Biochemist: The target is a ChrB C-terminal domain-containing protein, possibly just one domain of it.

Target sequence: MKWVTRLYVHVDRTACPWLIKRFVDPKAEFLFVLVEKIEETVKKEKAIPYDAPGVELGHHGGKCSFDAIVEKYKIKDTAVLELAKIVRAADTDTMEAAPEAAGLEAIMTGLGIVSKDDYETIAKASLVYDAFYTNCKLRLIREKYKAEIEKLDRKEQREFLRKKLME

Starting minibinder, 88 residues: SEEERVLRRIRRLIRKARELFEELMEMAKEAGDKAMMKKAREIYRRTIRKAYRMLRKGPNVKELLDIVNMLHYLINWLKDMQLYLMRQ

The predicted pose of the binder on its target:
């Protein structure tokens, strides 16, 4: 399926391709156009628009487009839900809502500048979102198995955590 | 209250939009991009005036969140244009 958003991607528009590719449409093809070309591109390419004014998968209720995709496609993965808090905080300027948000915003700004185009930006950003996703999983595992982990020495804790992350 | 939280958020977003707009105008001036300067002023002023007009009507929380969404798109557009100028 083809997906289209606004050129010059930043935060929400770098996170959404990762989410779509991993959880919605593994064969996703991404298109980047000026905002005024989105309607035309939707018709010509039969593309799904996201993160643009007036679209279903855009900002609603003070939330970001990442949130809209999670809701539309009923993504229940708890690590995705945790990652959504980080993306929303960075994209909607509510940095106090997640400690990672300022770092995420800074990284995506830098990637946007050093990348030759948006395709390169989203390709490089996928590593960053994979890393955040894994850290969200780790946080949830530590919370779920706190009592068991407390009984383990450091080596045993590392082995336990790696095993749970692989499951 | 929810209304107070959203109003504080709106004020913060308006300040951020102004900062980004002023920065974009400096970048466009340095690049000699008069078309960008004209377009940025039009979009920025139109959006901010609309936001204040909506605020003066005593909006409920849902209407306040509409203002938040509008300001987010303005902020994103300003950042997009800064990136465009940096890639020239």
């Amino acid at each position: 399926m083809k997906w289209v958003t606004r050129l010059y991607v930043h935060v929400d528009r770098t996170a959404c391709p990762w989410l779509i590719k991993r959880f919605v449409d593994p064969k996703a093809e991404f298109l980047f156009v000026l905002v005024e070309k989105i309607e035309e591109t939707v018709k010509k390419e039969k593309a799904i628009p996201y993160d643009a004014p007036g679209v279903e998968l855009g900002h609603h209720g003070g939330k970001c487009s990442f949130d809209a995709i999670v809701e539309k496609y009923k993504i229940k993965d708890t690590a995705v839900l945790e990652l959504a808090k980080i993306v929303r905080a960075a994209d909607t300027d509510t940095m106090e809502a997640a400690p990672e948000a300022a770092g995420l915003e800074a990284i995506m700004t830098g990637l946007g500048i050093v990348s030759k185009d948006d395709y390169e930006t989203i390709a490089k950003a996928s590593l960053v979102y994979d890393a955040f996703y894994t850290n969200c999983k780790l946080r949830l595992i530590r919370e779920k198995y706190k009592a068991e982990i407390e009984k383990l020495d450091r080596k045993e804790q590392r082995e336990f955590l790696r095993k749970k992350l692989m499951e | 209250s929810e209304e107070e939280r959203v109003l504080r958020r709106i004020r913060r977003l308006i300040r951020k939009a102004r900062e980004l707009f002023e920065e974009l105008m400096e970048m466009a001036k340095e690049a000699g991009d008069k078309a960008m300067m004209k377009k940025a002023r039009e979009i920025y002023r139109r959006t901010i005036r609309k936001a204040y007009r909506m605020l003066r009507k005593g909006p409920n929380v849902k209407e306040l969140l509409d203002i938040v969404n509008m300001l987010h798109y303005l902020i994103n557009w300003l950042k997009d244009m800064q990136l465009y100028l940096m890639r020239q």

What is the site like?

Structural biologist: It is mostly loops and helices, including the target's Arg6, Tyr8 and Arg13, a loop from His59 to Lys63, and the stretch from Asp91 to Glu96. The binder meets it mainly with helices 1 and 3. All structures and outcomes here come from computation, not from measurement.

Biochemist: The first round puts valine in place of Tyr73 and arginine in place of Lys79, in the binder's helix 3. What happens?

Structural biologist: It underperforms the baseline, our best design so far, in silico. Tyr73 normally rests against the target's Ala52, Pro53 and His59, while Lys79 pairs with target Glu105. The variant cannot be placed reliably, so neither replacement can be singled out.

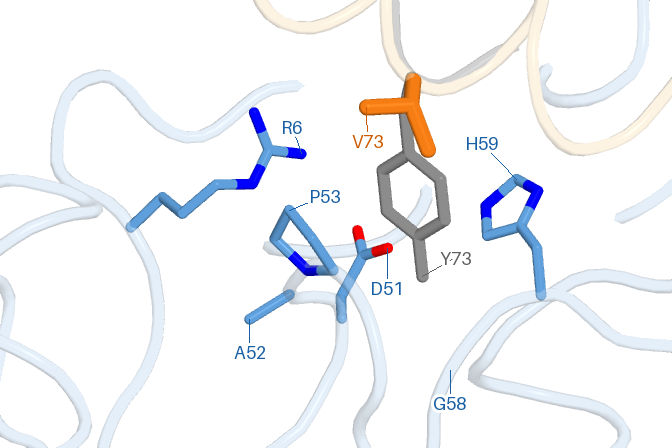
Valine in place of Tyr73 near target Ala52, Pro53 and His59, with the old side chain gray, the new one orange and target residues blue. Each close-up shows one of several predicted models, with close polar atoms joined by dashes; the text follows the consensus of the predictions, so the two can differ.

Biochemist: And asparagine in place of Arg9, in helix 1?

Structural biologist: That is predicted to be harmless, and the baseline stays. Arginine hydrogen-bonds to target Thr92 and the Gly62 backbone, whereas asparagine only grazes Thr94. Those bonds apparently contribute little.

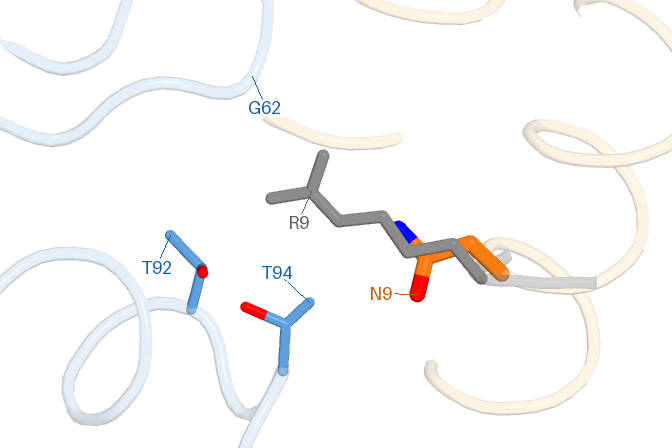
Asparagine in place of Arg9, near target Gly62, Thr92 and Thr94.

Biochemist: What about tyrosine in place of His72 and isoleucine in place of Asp80, in helix 3?

Structural biologist: Predicted affinity is far lower, with no dependable binding arrangement. In the baseline, His72 lies against target His59 and Thr92, and Asp80 forms salt bridges with target Arg6 and Arg13. Isoleucine cannot pair with arginines, which may matter, but tyrosine could share the blame.

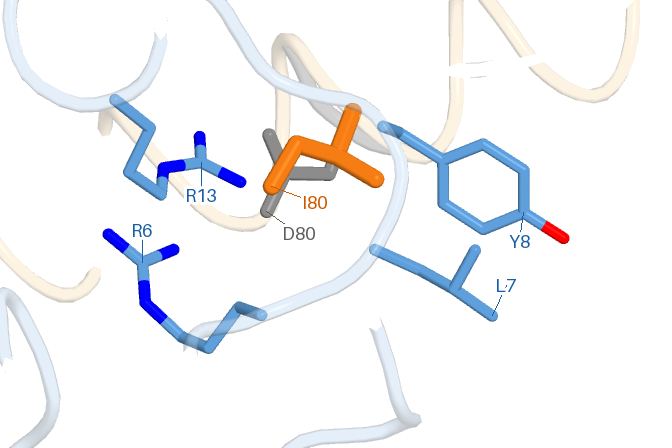
Isoleucine in place of Asp80, overlaid on the earlier design's pose, near target Arg6, Tyr8 and Arg13.

Biochemist: How does tryptophan in place of Arg9 fare?

Structural biologist: It outperforms in silico and becomes the baseline. Like arginine, it lies against target Gly62 and Thr94, but its hydrogen bonding shifts to the Thr92 backbone. A broad, rigid ring probably covers this loop surface better than a flexible chain.

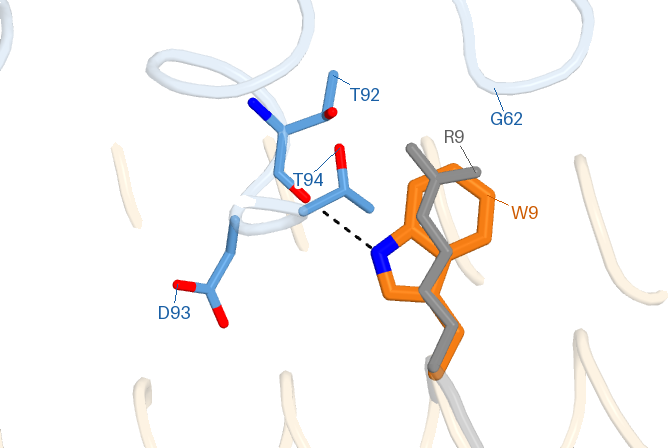
Tryptophan in place of Arg9, near target Gly62, Thr92 and Thr94.

Biochemist: Next, glutamine in place of Asn69 and leucine in place of Tyr73, in helix 3?

Structural biologist: The pair is computed to be unfavorable. Glutamine keeps asparagine's hydrogen bond to the target's His59 backbone but drops that to Gly62. Leucine touches only target Pro53, giving up tyrosine's backbone bonds to Ala52 and His59. Either loss could be responsible.

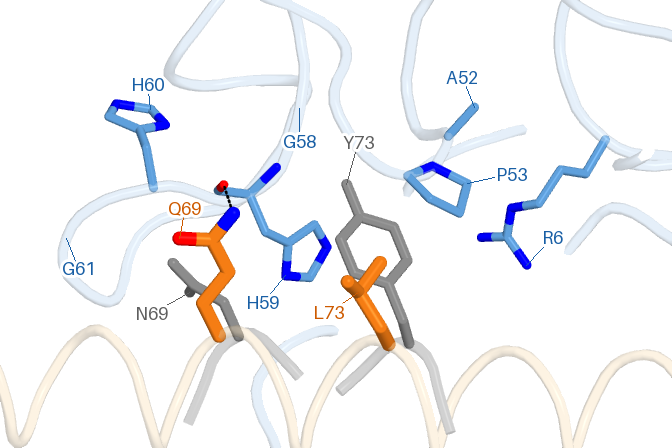
Glutamine in place of Asn69 and leucine in place of Tyr73, near target Ala52, Pro53 and His59.

Biochemist: And phenylalanine in place of Tyr73, with glutamate in place of Asp80?

Structural biologist: Predicted affinity is lower. Glutamate preserves the salt bridges to target Arg6 and Arg13, while phenylalanine meets Arg6 and Pro53 but lacks the hydroxyl for backbone bonding. Binder Asn69 also loses its bond to target His59. The missing hydroxyl is a plausible cause, though the longer acid is not cleared.

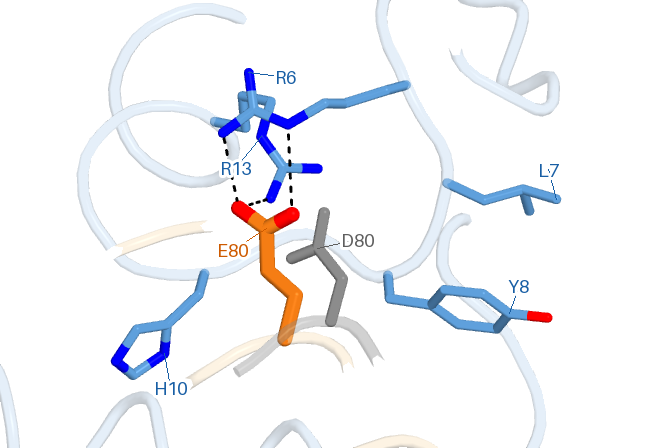
Glutamate in place of Asp80, near target Arg6, Tyr8 and Arg13.

Biochemist: What does tryptophan in place of Asn76 do, midway along helix 3?

Structural biologist: It is predicted to be harmful. Asparagine merely brushes target Arg6, Arg13, His59 and Asp91. Tryptophan presses against His59 and Asp91, but binder His72 loses its His59 contact and binder Asn69 its bond to target Gly62. Despite gains elsewhere, the bulk seems to disturb its neighbors.

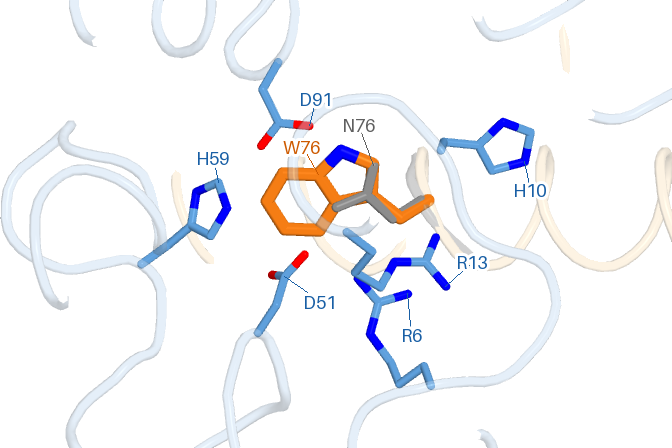
Tryptophan in place of Asn76, near target Arg6, Arg13, His59 and Asp91.

Biochemist: And serine in place of Tyr73?

Structural biologist: It underperforms in silico. Serine makes no lasting contact, presumably being too short to reach the target's Ala52, Pro53 and His59 as tyrosine does. Nearby, binder Asn69 also lets go of His59.

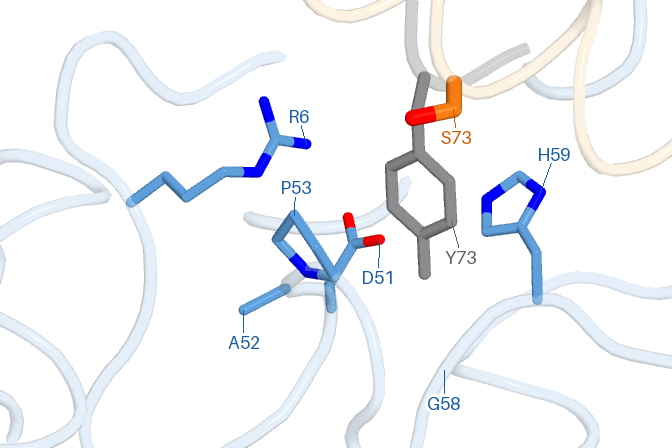
Serine in place of Tyr73, near target Ala52, Pro53 and His59.

Biochemist: What about serine in place of Asn76?

Structural biologist: Predicted affinity is far higher, and this becomes the baseline. Where asparagine hardly engages, serine hydrogen-bonds to target Arg6 and Arg13, and binder Tyr73 gains packing against target Arg6 and Asp51. A small hydroxyl group appears to suit this crowded, charged spot.

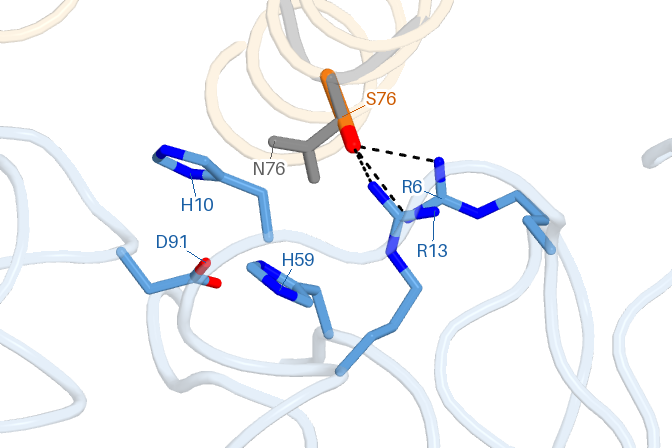
Serine in place of Asn76, near target Arg6, Arg13, His59 and Asp91.

Biochemist: Then alanine in place of Ser76?

Structural biologist: That is computed to be unfavorable. Alanine only skims target Arg6 and Arg13 and cannot hydrogen-bond to them, suggesting that serine offers more than small size.

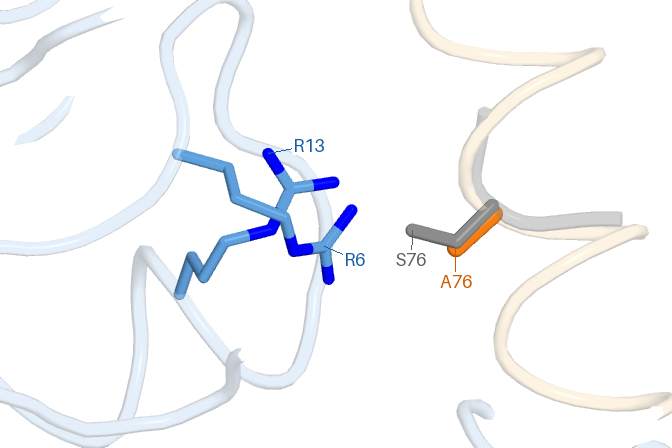
Alanine in place of Ser76, near target Arg6 and Arg13.

Biochemist: How about glutamine in place of Tyr73?

Structural biologist: This replacement is predicted to be harmful. Tyrosine now spans target Arg6, Asp51, Ala52, Pro53 and His59, whereas glutamine scarcely reaches Pro53. A flexible polar chain is apparently no substitute for the ring.

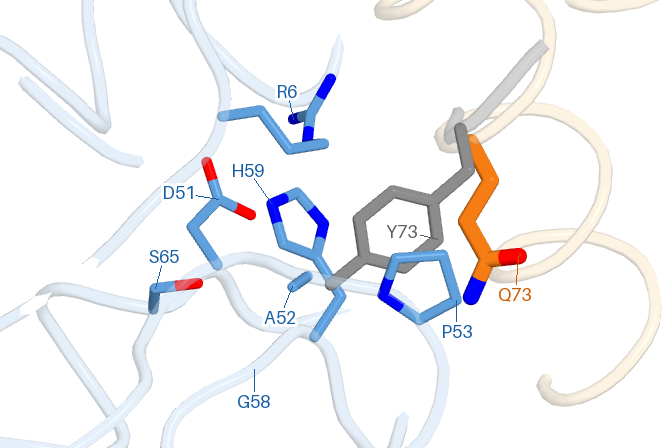
Glutamine in place of Tyr73, near target Arg6, Asp51, Pro53 and His59.

Biochemist: And threonine in place of His72, with tryptophan in place of Asp80?

Structural biologist: The variant underperforms by a wide margin in silico, and its position on the target is uncertain. It removes the histidine that bonds to the target's Thr92 backbone and the acid that pairs with Arg6 and Arg13. Their effects cannot be separated here.

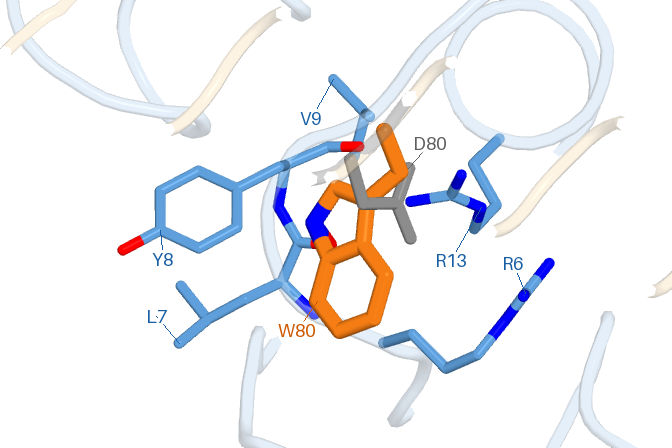
Tryptophan in place of Asp80, near target Arg6, Tyr8 and Arg13.

Biochemist: What happens with glutamate in place of Ser76?

Structural biologist: Predicted affinity is lower. Glutamate turns serine's hydrogen bonds with target Arg6 and Arg13 into salt bridges, but brings its charge close to target Asp51 and Asp91. Repulsion and extra bulk probably outweigh the pairing.

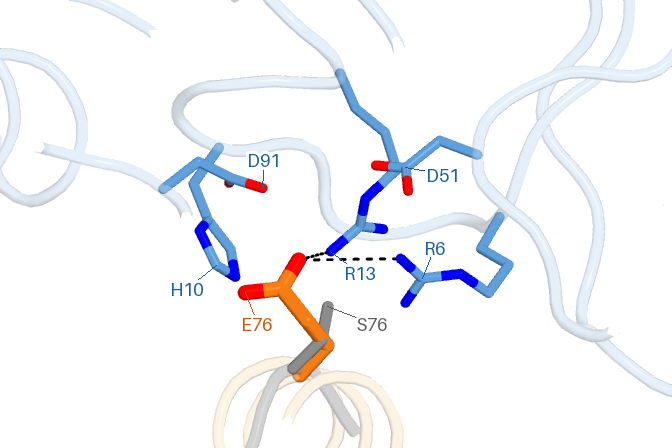
Glutamate in place of Ser76, near target Arg6, Arg13, Asp51 and Asp91.

Biochemist: Now aspartate in place of Asn69 and valine in place of His72?

Structural biologist: Together they are predicted to be helpful, and both join the baseline. By now Asn69 only leans on target His59, while aspartate also meets His60 and hydrogen-bonds to the Gly61 and Gly62 backbone. Valine keeps histidine's packing against target Thr92, without its backbone bond or His59 contact. Binder Tyr73 loses touch with target Asp51 and Ala52. A carboxylate suits a loop's backbone NH groups, which may explain the gain, but neither replacement is tested alone.

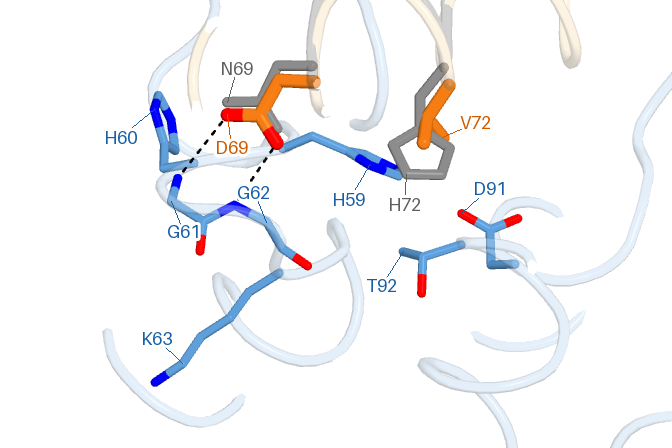
Aspartate in place of Asn69 and valine in place of His72, near target His59, Gly61, Gly62 and Thr92.

Biochemist: And phenylalanine in place of Asp80?

Structural biologist: It is computed to be strongly unfavorable. The ring lies against target Leu7 and Tyr8, but the salt bridges to Arg6 and Arg13 vanish. Binder Lys39 and Arg87 lose their salt bridges too, although Tyr73 regains backbone bonds. With only this position changed, the round suggests that Asp80 anchors the interface.

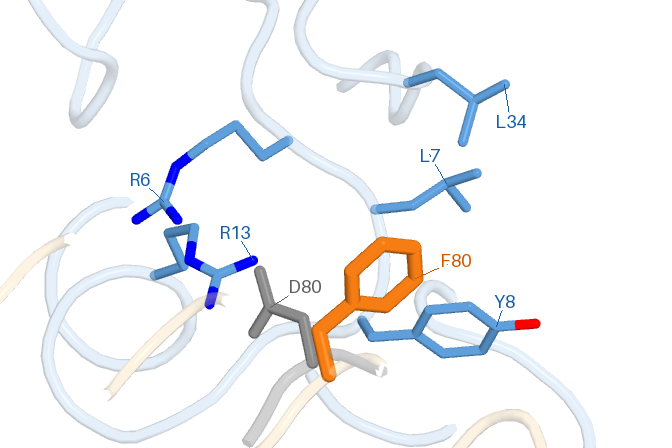
Phenylalanine in place of Asp80, near target Arg6, Leu7, Tyr8 and Arg13.

Biochemist: What about serine in place of Lys39, in helix 2?

Structural biologist: Predicted affinity is about the same, so the baseline keeps lysine. Serine gives up the salt bridge to target Glu36 and finds no stable partner, so that pairing seems dispensable.

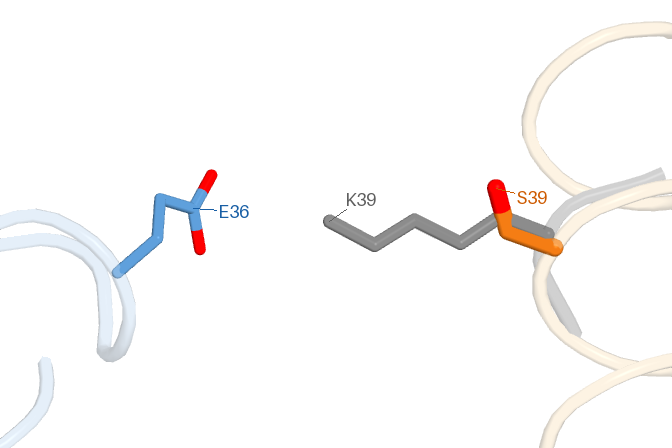
Serine in place of Lys39, near target Glu36.

Biochemist: And arginine in place of Trp9, with lysine in place of Arg12, in helix 1?

Structural biologist: The pair underperforms in silico. Arginine still bonds to target Thr92 and touches Thr94, but loses tryptophan's packing against Gly62. Lysine keeps Arg12's salt bridge to target Glu96 but not its hold on Asp93. Losing tryptophan probably contributes, given the earlier comparison with arginine, and lysine may add to the cost.

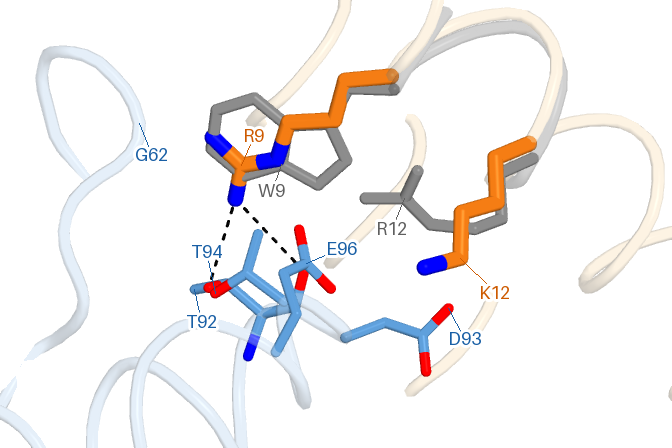
Arginine in place of Trp9 and lysine in place of Arg12, near target Gly62, Thr92, Asp93 and Glu96.

Biochemist: Which design comes out best overall?

Structural biologist: The one carrying Trp9, Asp69, Val72 and Ser76. It far outperforms the start in silico, and its interface is predicted with confidence.

Its sequence: SEEERVLRWIRRLIRKARELFEELMEMAKEAGDKAMMKKAREIYRRTIRKAYRMLRKGPNVKELLDIVDMLVYLISWLKDMQLYLMRQ

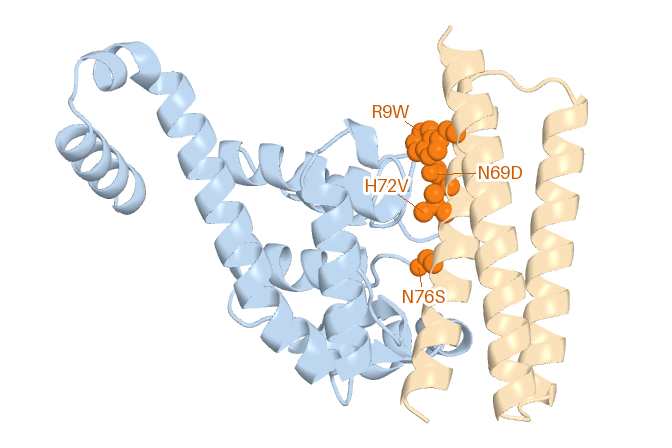
The whole final complex, with the target pale blue, the binder pale orange and side chains that differ from the start as orange spheres.

Biochemist: So what does this target want from a binder?

Structural biologist: The predictions favor a helix 3 that meets target Arg6 and Arg13 with aspartate at 80 and a small, neutral hydrogen-bonding serine at 76. They favor tyrosine at 73 against target Pro53, and aspartate at 69, facing the target's glycine loop, together with valine at 72. On helix 1 they prefer tryptophan at 9, with Arg12 retained beside it. Binder Met81, Leu83, Tyr84 and Met86 cover the patch around target Tyr8 and Ile113, though no round tests them, while Lys39 seems optional. The predictions argue against hydrophobic residues at 80, smaller or nonaromatic residues at 73, and bulk, negative charge or loss of the hydroxyl at 76.